Student: What is the target, and where does the nanobody sit on it?

Tutor: It is a pentatricopeptide repeat protein from a flowering plant, possibly just one domain. The site spans helices and adjoining loops, mixing hydrophobic and polar side chains with exposed backbone. Structures and outcomes here are all computed predictions, not laboratory measurements.

Student: The target sequence is MREAMRIFKEIKDAVPNHVTYTTLIYGYCRLNDLESALSLRDSMADKGLYPTVVTYNSILRKLCEGGRIRDANKLLIELGERNIEPDNVTCNTLINAYCKIVDMASALKVKDKMIGAGLKLDQFIQGIDSWVLQGTRYEMR

The starting nanobody is QVQLQESGGGLVQAGGSLRLSCAASGSISRRNSMGWYRQAPGKQREFVAISNLAGTKYAGSVKGRFTISRDNAKNTVYLQMNSLEPEDTAVYYCNVSRYFLDYWGQGTQVTVSA

The predicted pose of the binder on its target:
Amino acid sequence: MREAMRIFKEIKDAVPNHVTYTTLIYGYCRLNDLESALSLRDSMADKGLYPTVVTYNSILRKLCEGGRIRDANKLLIELGERNIEPDNVTCNTLINAYCKIVDMASALKVKDKMIGAGLKLDQFIQGIDSWVLQGTRYEMR
Amino acid sequence: QVQLQESGGGLVQAGGSLRLSCAASGSISRRNSMGWYRQAPGKQREFVAISNLAGTKYAGSVKGRFTISRDNAKNTVYLQMNSLEPEDTAVYYCNVSRYFLDYWGQGTQVTVSA
């Protein structure tokens, strides 16, 4: 881990690209240092590099795994402000987070937003209505 | 970064019609939902109609009387309001929804007199 931190520092001194920033952001997420990951995301804009949905999905996953759904929603608002369209990974990550806390109403709202935006539903998401009607708790993997 | 300009509000007698327009500027796409909400005095803002890639949806209280339509080339959404009733009196707000981010217009007053 100290070797990875040193390499991260050396990368910062070079001419960074999208792969460089995405790798560093993912590394800080694995270290549970979301503040540094968010700071690097902001630095992308300062360097003329535009964050992608892949960048946001990495951070979103760690927020959701930590049960930080309010922070996840703030991140999604920022994604919209930066004119970055969510993809199936974005929506699946959020739906799974709501299902884990048994907030099925919010999970269904995300499903409706996917449909309204023309994103294709996978088999798992198509079945959420049945789970809510049956009262069955669902655990996404 | 999305700015919304509503128009078409005004005073109308019960049974009359009005057509609202809302032009959006800035970065929007056909994937973004466009719709209308309204807020009567002393009440919370309520859903009226929405148009997106899944189609159109209406609040039960306006279904059959109101029609939402959209001109994607002009980034403009319309609300044709027929058979207006005094209960339809409200400030009508245009909404553009980019998944988890909502943009709102300043509102246009619709007043329906008996």

Numbering runs sequentially along each chain, without an antibody scheme. The first trial makes two replacements in the nanobody's CDR3, F100Y and L101F. F100 rests against the target's L76, P86, L94, V110 and K113, and L101 against its E81. What happens?

Tutor: The pair is predicted to impair binding, and no reliable pose emerges. Either the added hydroxyl or the added ring could fit poorly. The starting design remains the running best.

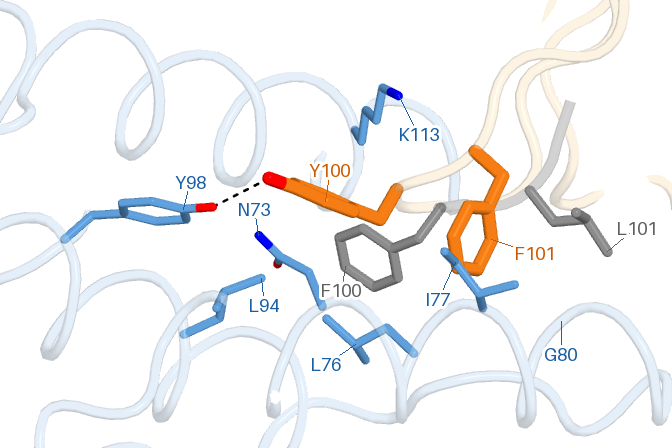
F100Y and L101F near target L76, I77 and L94, with old side chains gray, new ones orange and target residues blue. Only one of the repeated predictions is pictured each time, with dashes for its possible hydrogen bonds; the discussion ignores those that don't recur across predictions.

Student: Next is L53M in CDR2. The leucine makes a backbone-to-backbone hydrogen bond with target G116 and touches A117 and G118.

Tutor: The modelled interface improves, so M53 enters the running best. Methionine keeps those contacts and also lies against G116. Its flexible, unbranched chain may suit this glycine-rich surface.

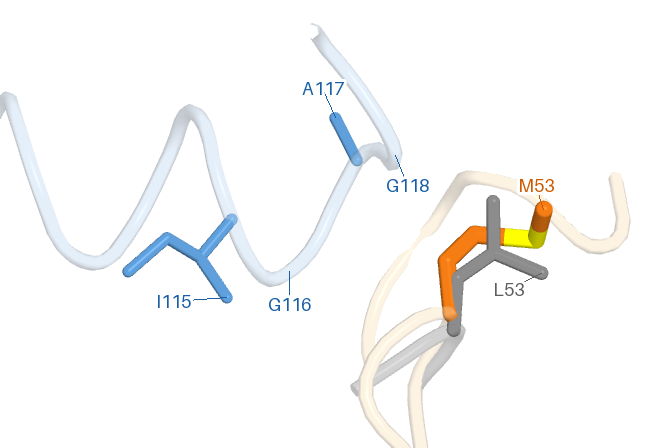
L53M beside target G116, A117 and G118.

Student: What about M53A, shortening the side chain that covers those three target residues?

Tutor: Predicted binding is about unchanged, and M53 stays. Alanine keeps the backbone bond but packs only against A117, so extra contact alone cannot explain methionine's advantage over leucine.

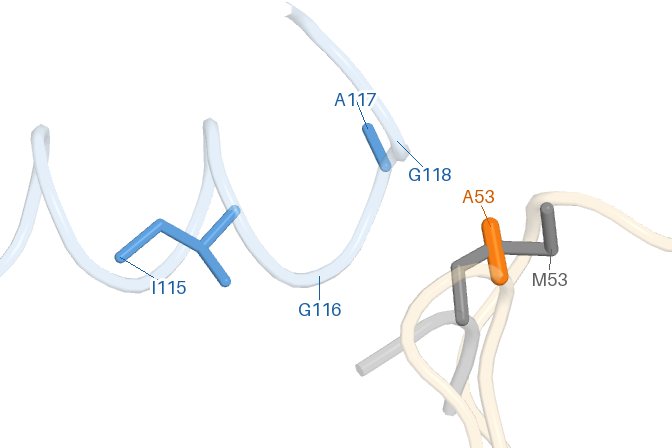
M53A beside target G116, A117 and G118.

Student: Now N52S, M53S, K57R and S97T together. N52 and M53 both meet target G116, K57 has no lasting partner, and S97 grazes target K113.

Tutor: This scores far below the running best, without a dependable pose. Disturbing the CDR2 contact is a plausible cause, but the four effects cannot be separated here.

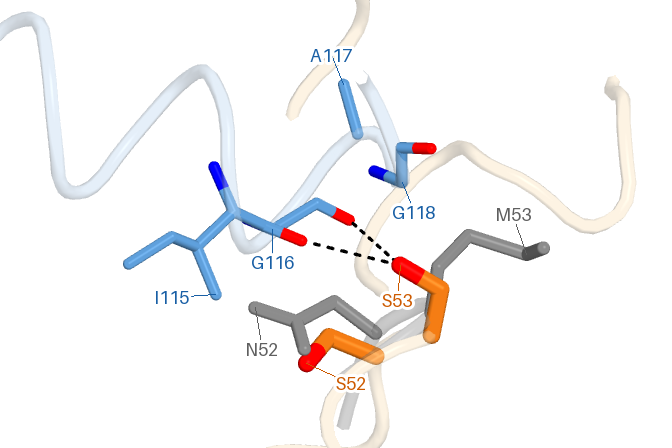
N52S and M53S near target I115 through G118.

Student: Then N32E, A54V, Y99F and F100S. On the target, N32 brushes N83 and A54 touches I115. Y99 lies along N83 through P86 and A117, with a backbone hydrogen bond to K113, while F100 meets L76, P86, L94 and K113.

Tutor: The modelled interface deteriorates sharply, leaving the pose uncertain. Serine would leave the hydrophobic patch largely uncovered, though the other replacements may contribute.

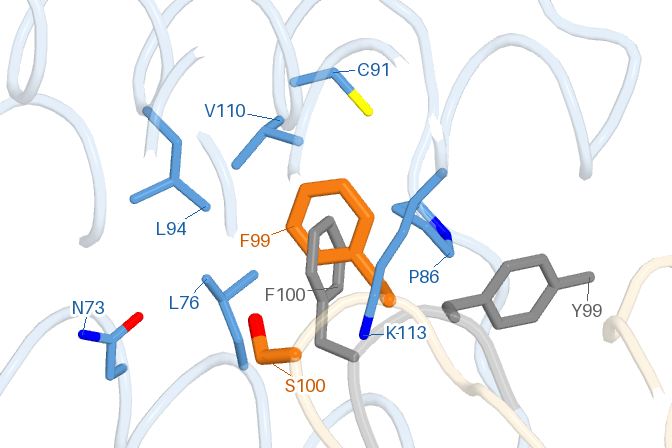
Y99F and F100S near target L76, P86, L94 and K113.

Student: And F100I alone, replacing the ring on that patch?

Tutor: It is computed to be unfavorable. Isoleucine touches only target L76. Nanobody R98 gains a hydrogen bond to target N83, but R31 loses its salt bridge to target E85, and Y99 and L101 each lose a contact. A short, branched side chain probably cannot span the patch.

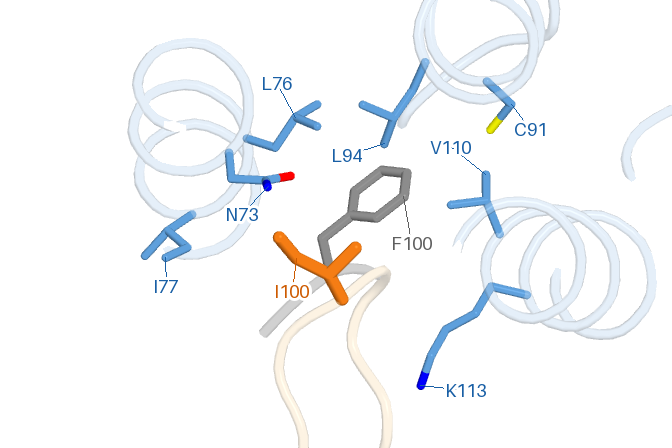
F100I near target L76, L94 and V110.

Student: What does M53S do by itself, where methionine covers target G116 through G118?

Tutor: It is predicted to impair binding severely, and no convincing pose remains. Since alanine is tolerated, small size is an unlikely cause; the polar hydroxyl may be costly to bury. This replacement could suffice to explain the earlier combination containing it.

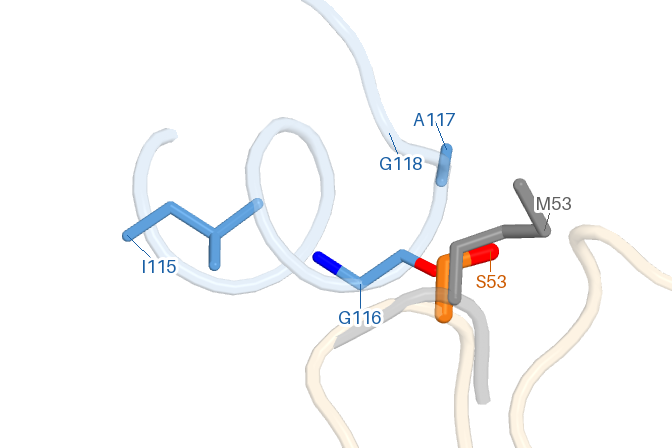
M53S beside target G116, A117 and G118.

Student: Next is F100Y alone, adding a hydroxyl to the ring that meets target L76, P86, L94 and K113.

Tutor: That scores below the running best. Tyrosine gains V110 but loses P86, and nanobody Y99 slips off target A117, although R31 and R98 gain contacts. The hydroxyl may sit poorly among hydrophobic residues.

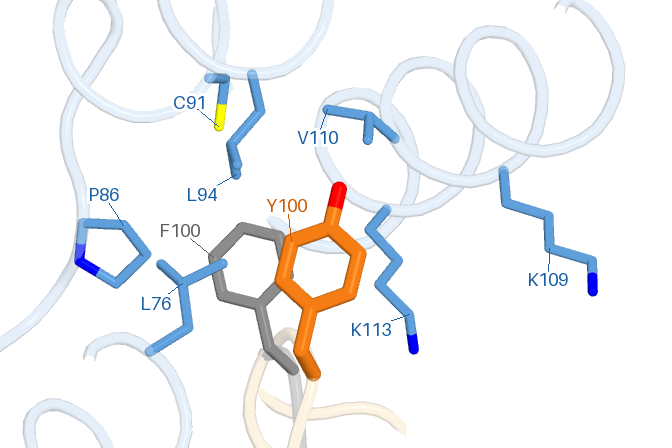
F100Y near target L76, L94, V110 and K113.

Student: How about R98S in CDR3? The arginine hydrogen bonds to the backbone of target G80 and E81 and leans on N83.

Tutor: The modelled interface deteriorates. Serine finds no stable partner, and nanobody F100 and L101 lose target K113 and E81, respectively. A long hydrogen bond donor probably helps hold the loop in place.

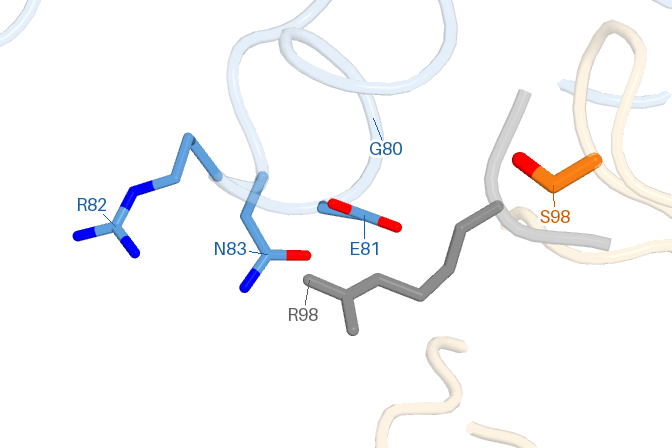
R98S near target G80, E81 and N83.

Student: Now L101K with Y103S. L101 lies against target G80 and E81, and Y103 only skims E81.

Tutor: The combination is computed to be unfavorable. K101 forms a salt bridge with E81, while S103 has no consistent contact. An exposed charge pair may not repay lost packing, though either replacement could be responsible.

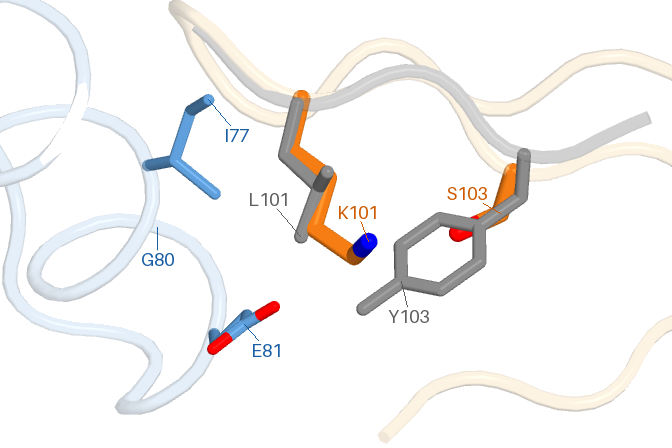
L101K and Y103S near target I77, G80 and E81.

Student: What of R98H with F100V, changing the donor to target G80 and E81 and the ring over L76 and L94?

Tutor: They score below the running best, with no trustworthy pose. Both side chains get shorter, so lost reach is plausible, as with the single replacements at these positions.

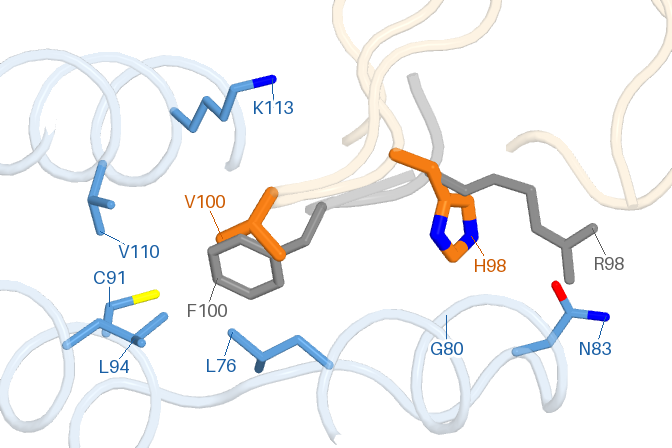
R98H and F100V near target L76, G80, N83 and L94.

Student: Next come N32L and N52Y. N32 in CDR1 has a faint contact with target N83, and N52 in CDR2 rests on G116.

Tutor: Predicted binding falls steeply, and the placement becomes unreliable. Tyrosine might crowd the target's backbone, or leucine might disturb CDR1.

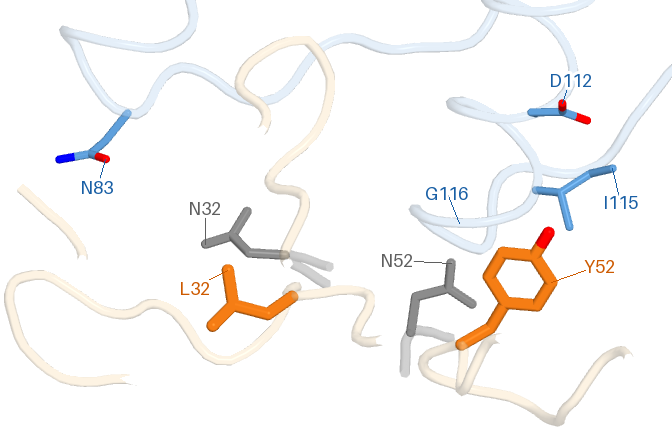
N32L and N52Y near target N83, I115 and G116.

Student: And A54V with L101F? A54 touches target I115, and L101 meets G80 and E81.

Tutor: This is computed to be strongly unfavorable, with no settled pose. Both add bulk at existing contacts, which suggests crowding, but neither is isolated.

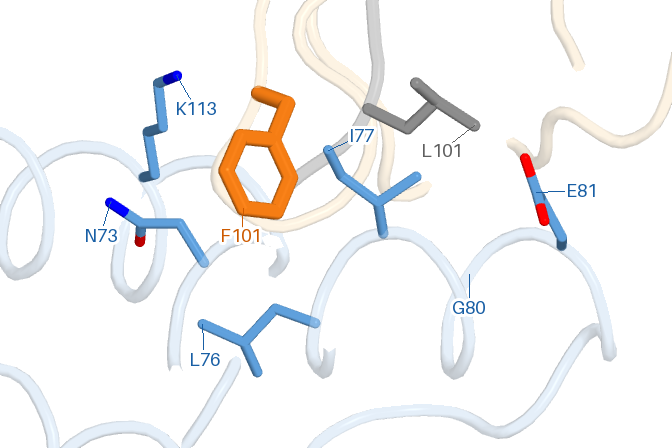
L101F near target I77, G80 and E81.

Student: Then R31N, N52T, M53S and Y99F. R31 has its salt bridge to target E85 and a hydrogen bond to the A117 backbone. N52 and M53 sit at target G116, and Y99 spans N83 through P86 and A117.

Tutor: The design scores far below the running best and lacks a credible pose. M53S alone does similar damage, so this says little about the other three.

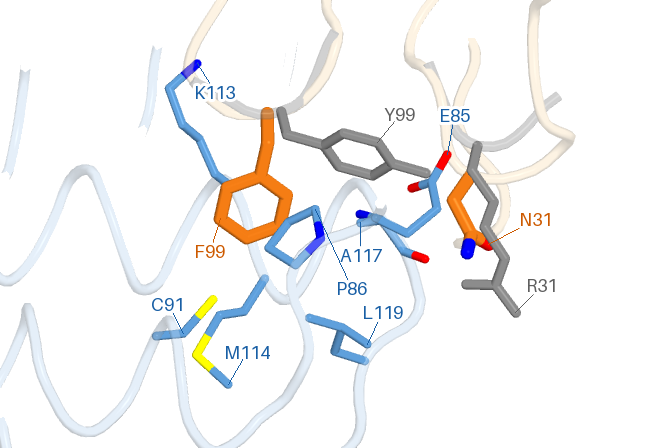
R31N and Y99F near target E85, P86 and A117.

Student: Now S27D, R98K, Y99W and F100W. S27 in CDR1 grazes target N83, and R98 bonds to the G80 and E81 backbone. The two rings share target P86 and K113, with F100 also on L76 and L94.

Tutor: The modelled interface improves greatly, and all four enter the running best. D27 packs against target N83, and K98 hydrogen bonds to it. W99 keeps the backbone bond to K113, hydrogen bonds to E85, and packs against P86, C91, K113, M114, A117 and L119. W100 retains phenylalanine's partners, while nanobody R31 loses its salt bridge. The broad tryptophan rings may fill the space between helices better, but no single replacement can take the credit.

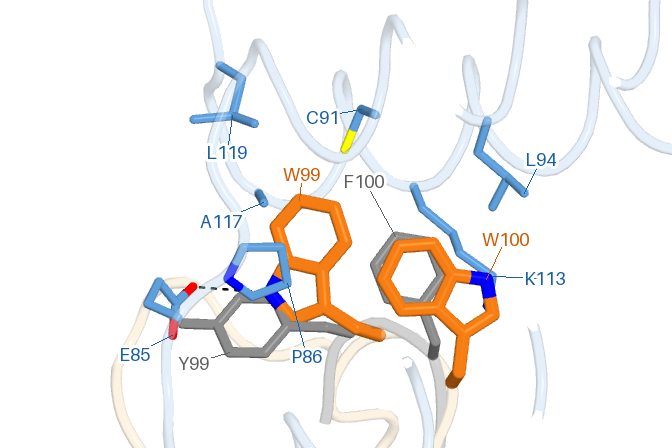
Y99W and F100W near target E85, P86, C91, L94 and L119.

Student: What about R30H in CDR1, where arginine has no regular contact with the target?

Tutor: It scores level with the running best, so R30 stays. Histidine finds no steady partner either, as expected for a position outside the interface.

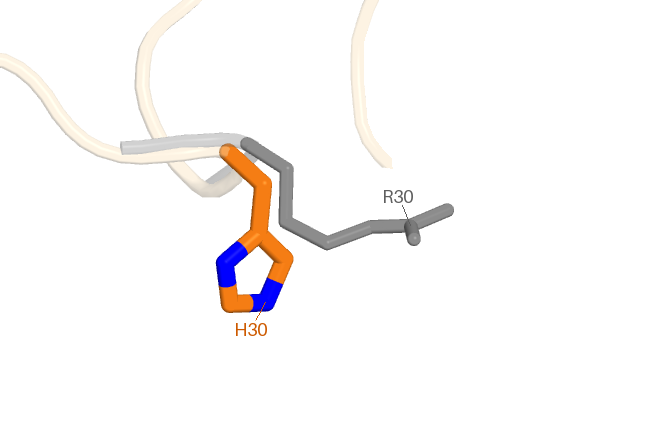
R30H, with no target residue near enough to draw.

Student: Next, D27H with S97K. D27 rests on target N83, and S97 lightly touches K113.

Tutor: Together they are predicted to improve binding, and both join the running best. H27 still meets N83, K97 has no persistent partner, and nanobody W99 loses target M114. These contacts do not explain the gain.

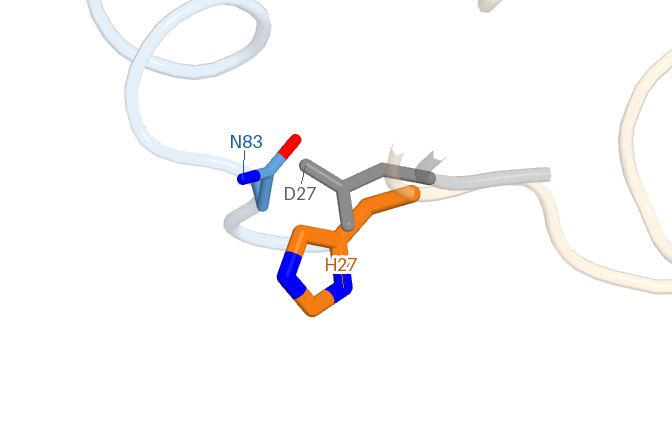
D27H beside target N83.

Student: And A54I, at the alanine touching target I115?

Tutor: It is computed to be unfavorable, so A54 stays. Isoleucine still meets I115, but neighboring M53 loses target G118. The added bulk may nudge CDR2 out of place.

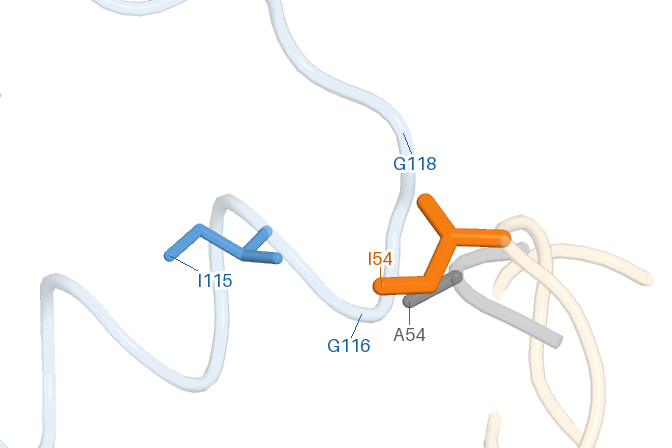
A54I near target I115, G116 and G118.

Student: Which design is best overall?

Tutor: The one carrying S27H, L53M, S97K, R98K, Y99W and F100W relative to the start. It scores far above the starting design, with a confidently predicted interface.

Its sequence is QVQLQESGGGLVQAGGSLRLSCAASGHISRRNSMGWYRQAPGKQREFVAISNMAGTKYAGSVKGRFTISRDNAKNTVYLQMNSLEPEDTAVYYCNVKKWWLDYWGQGTQVTVSA

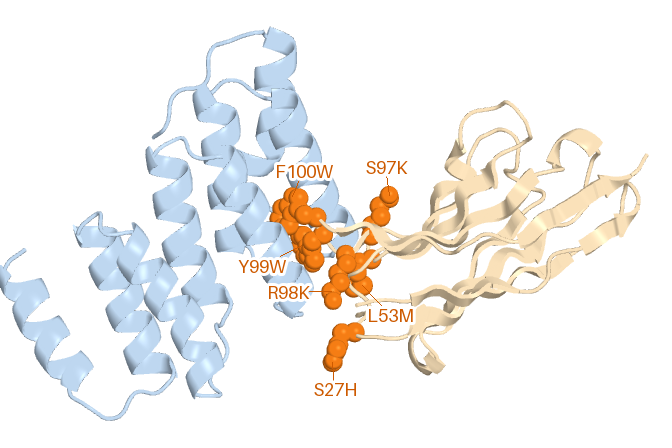
The final complex, with the target pale blue, the nanobody pale orange and side chains that differ from the start as orange spheres.

Student: So what does this target want from a binder?

Tutor: The predictions favor large aromatics at nanobody positions 99 and 100, with tryptophans covering target L76, P86, C91, L94, A117 and L119, although that pair appears only alongside other replacements. They favor a long donor at 98, such as lysine reaching target N83, and leucine at 101 beside I77, G80 and E81.

In CDR2, they favor methionine or alanine at 53, with its backbone bonded to target G116, and a small residue at 54. Nanobody R31, N52 and H27 support the edges at target A117, G116 and N83. The choices to avoid are serine at 53 or 98, isoleucine or tyrosine at 100, and isoleucine at 54. A salt bridge alone is no guarantee of better predicted binding.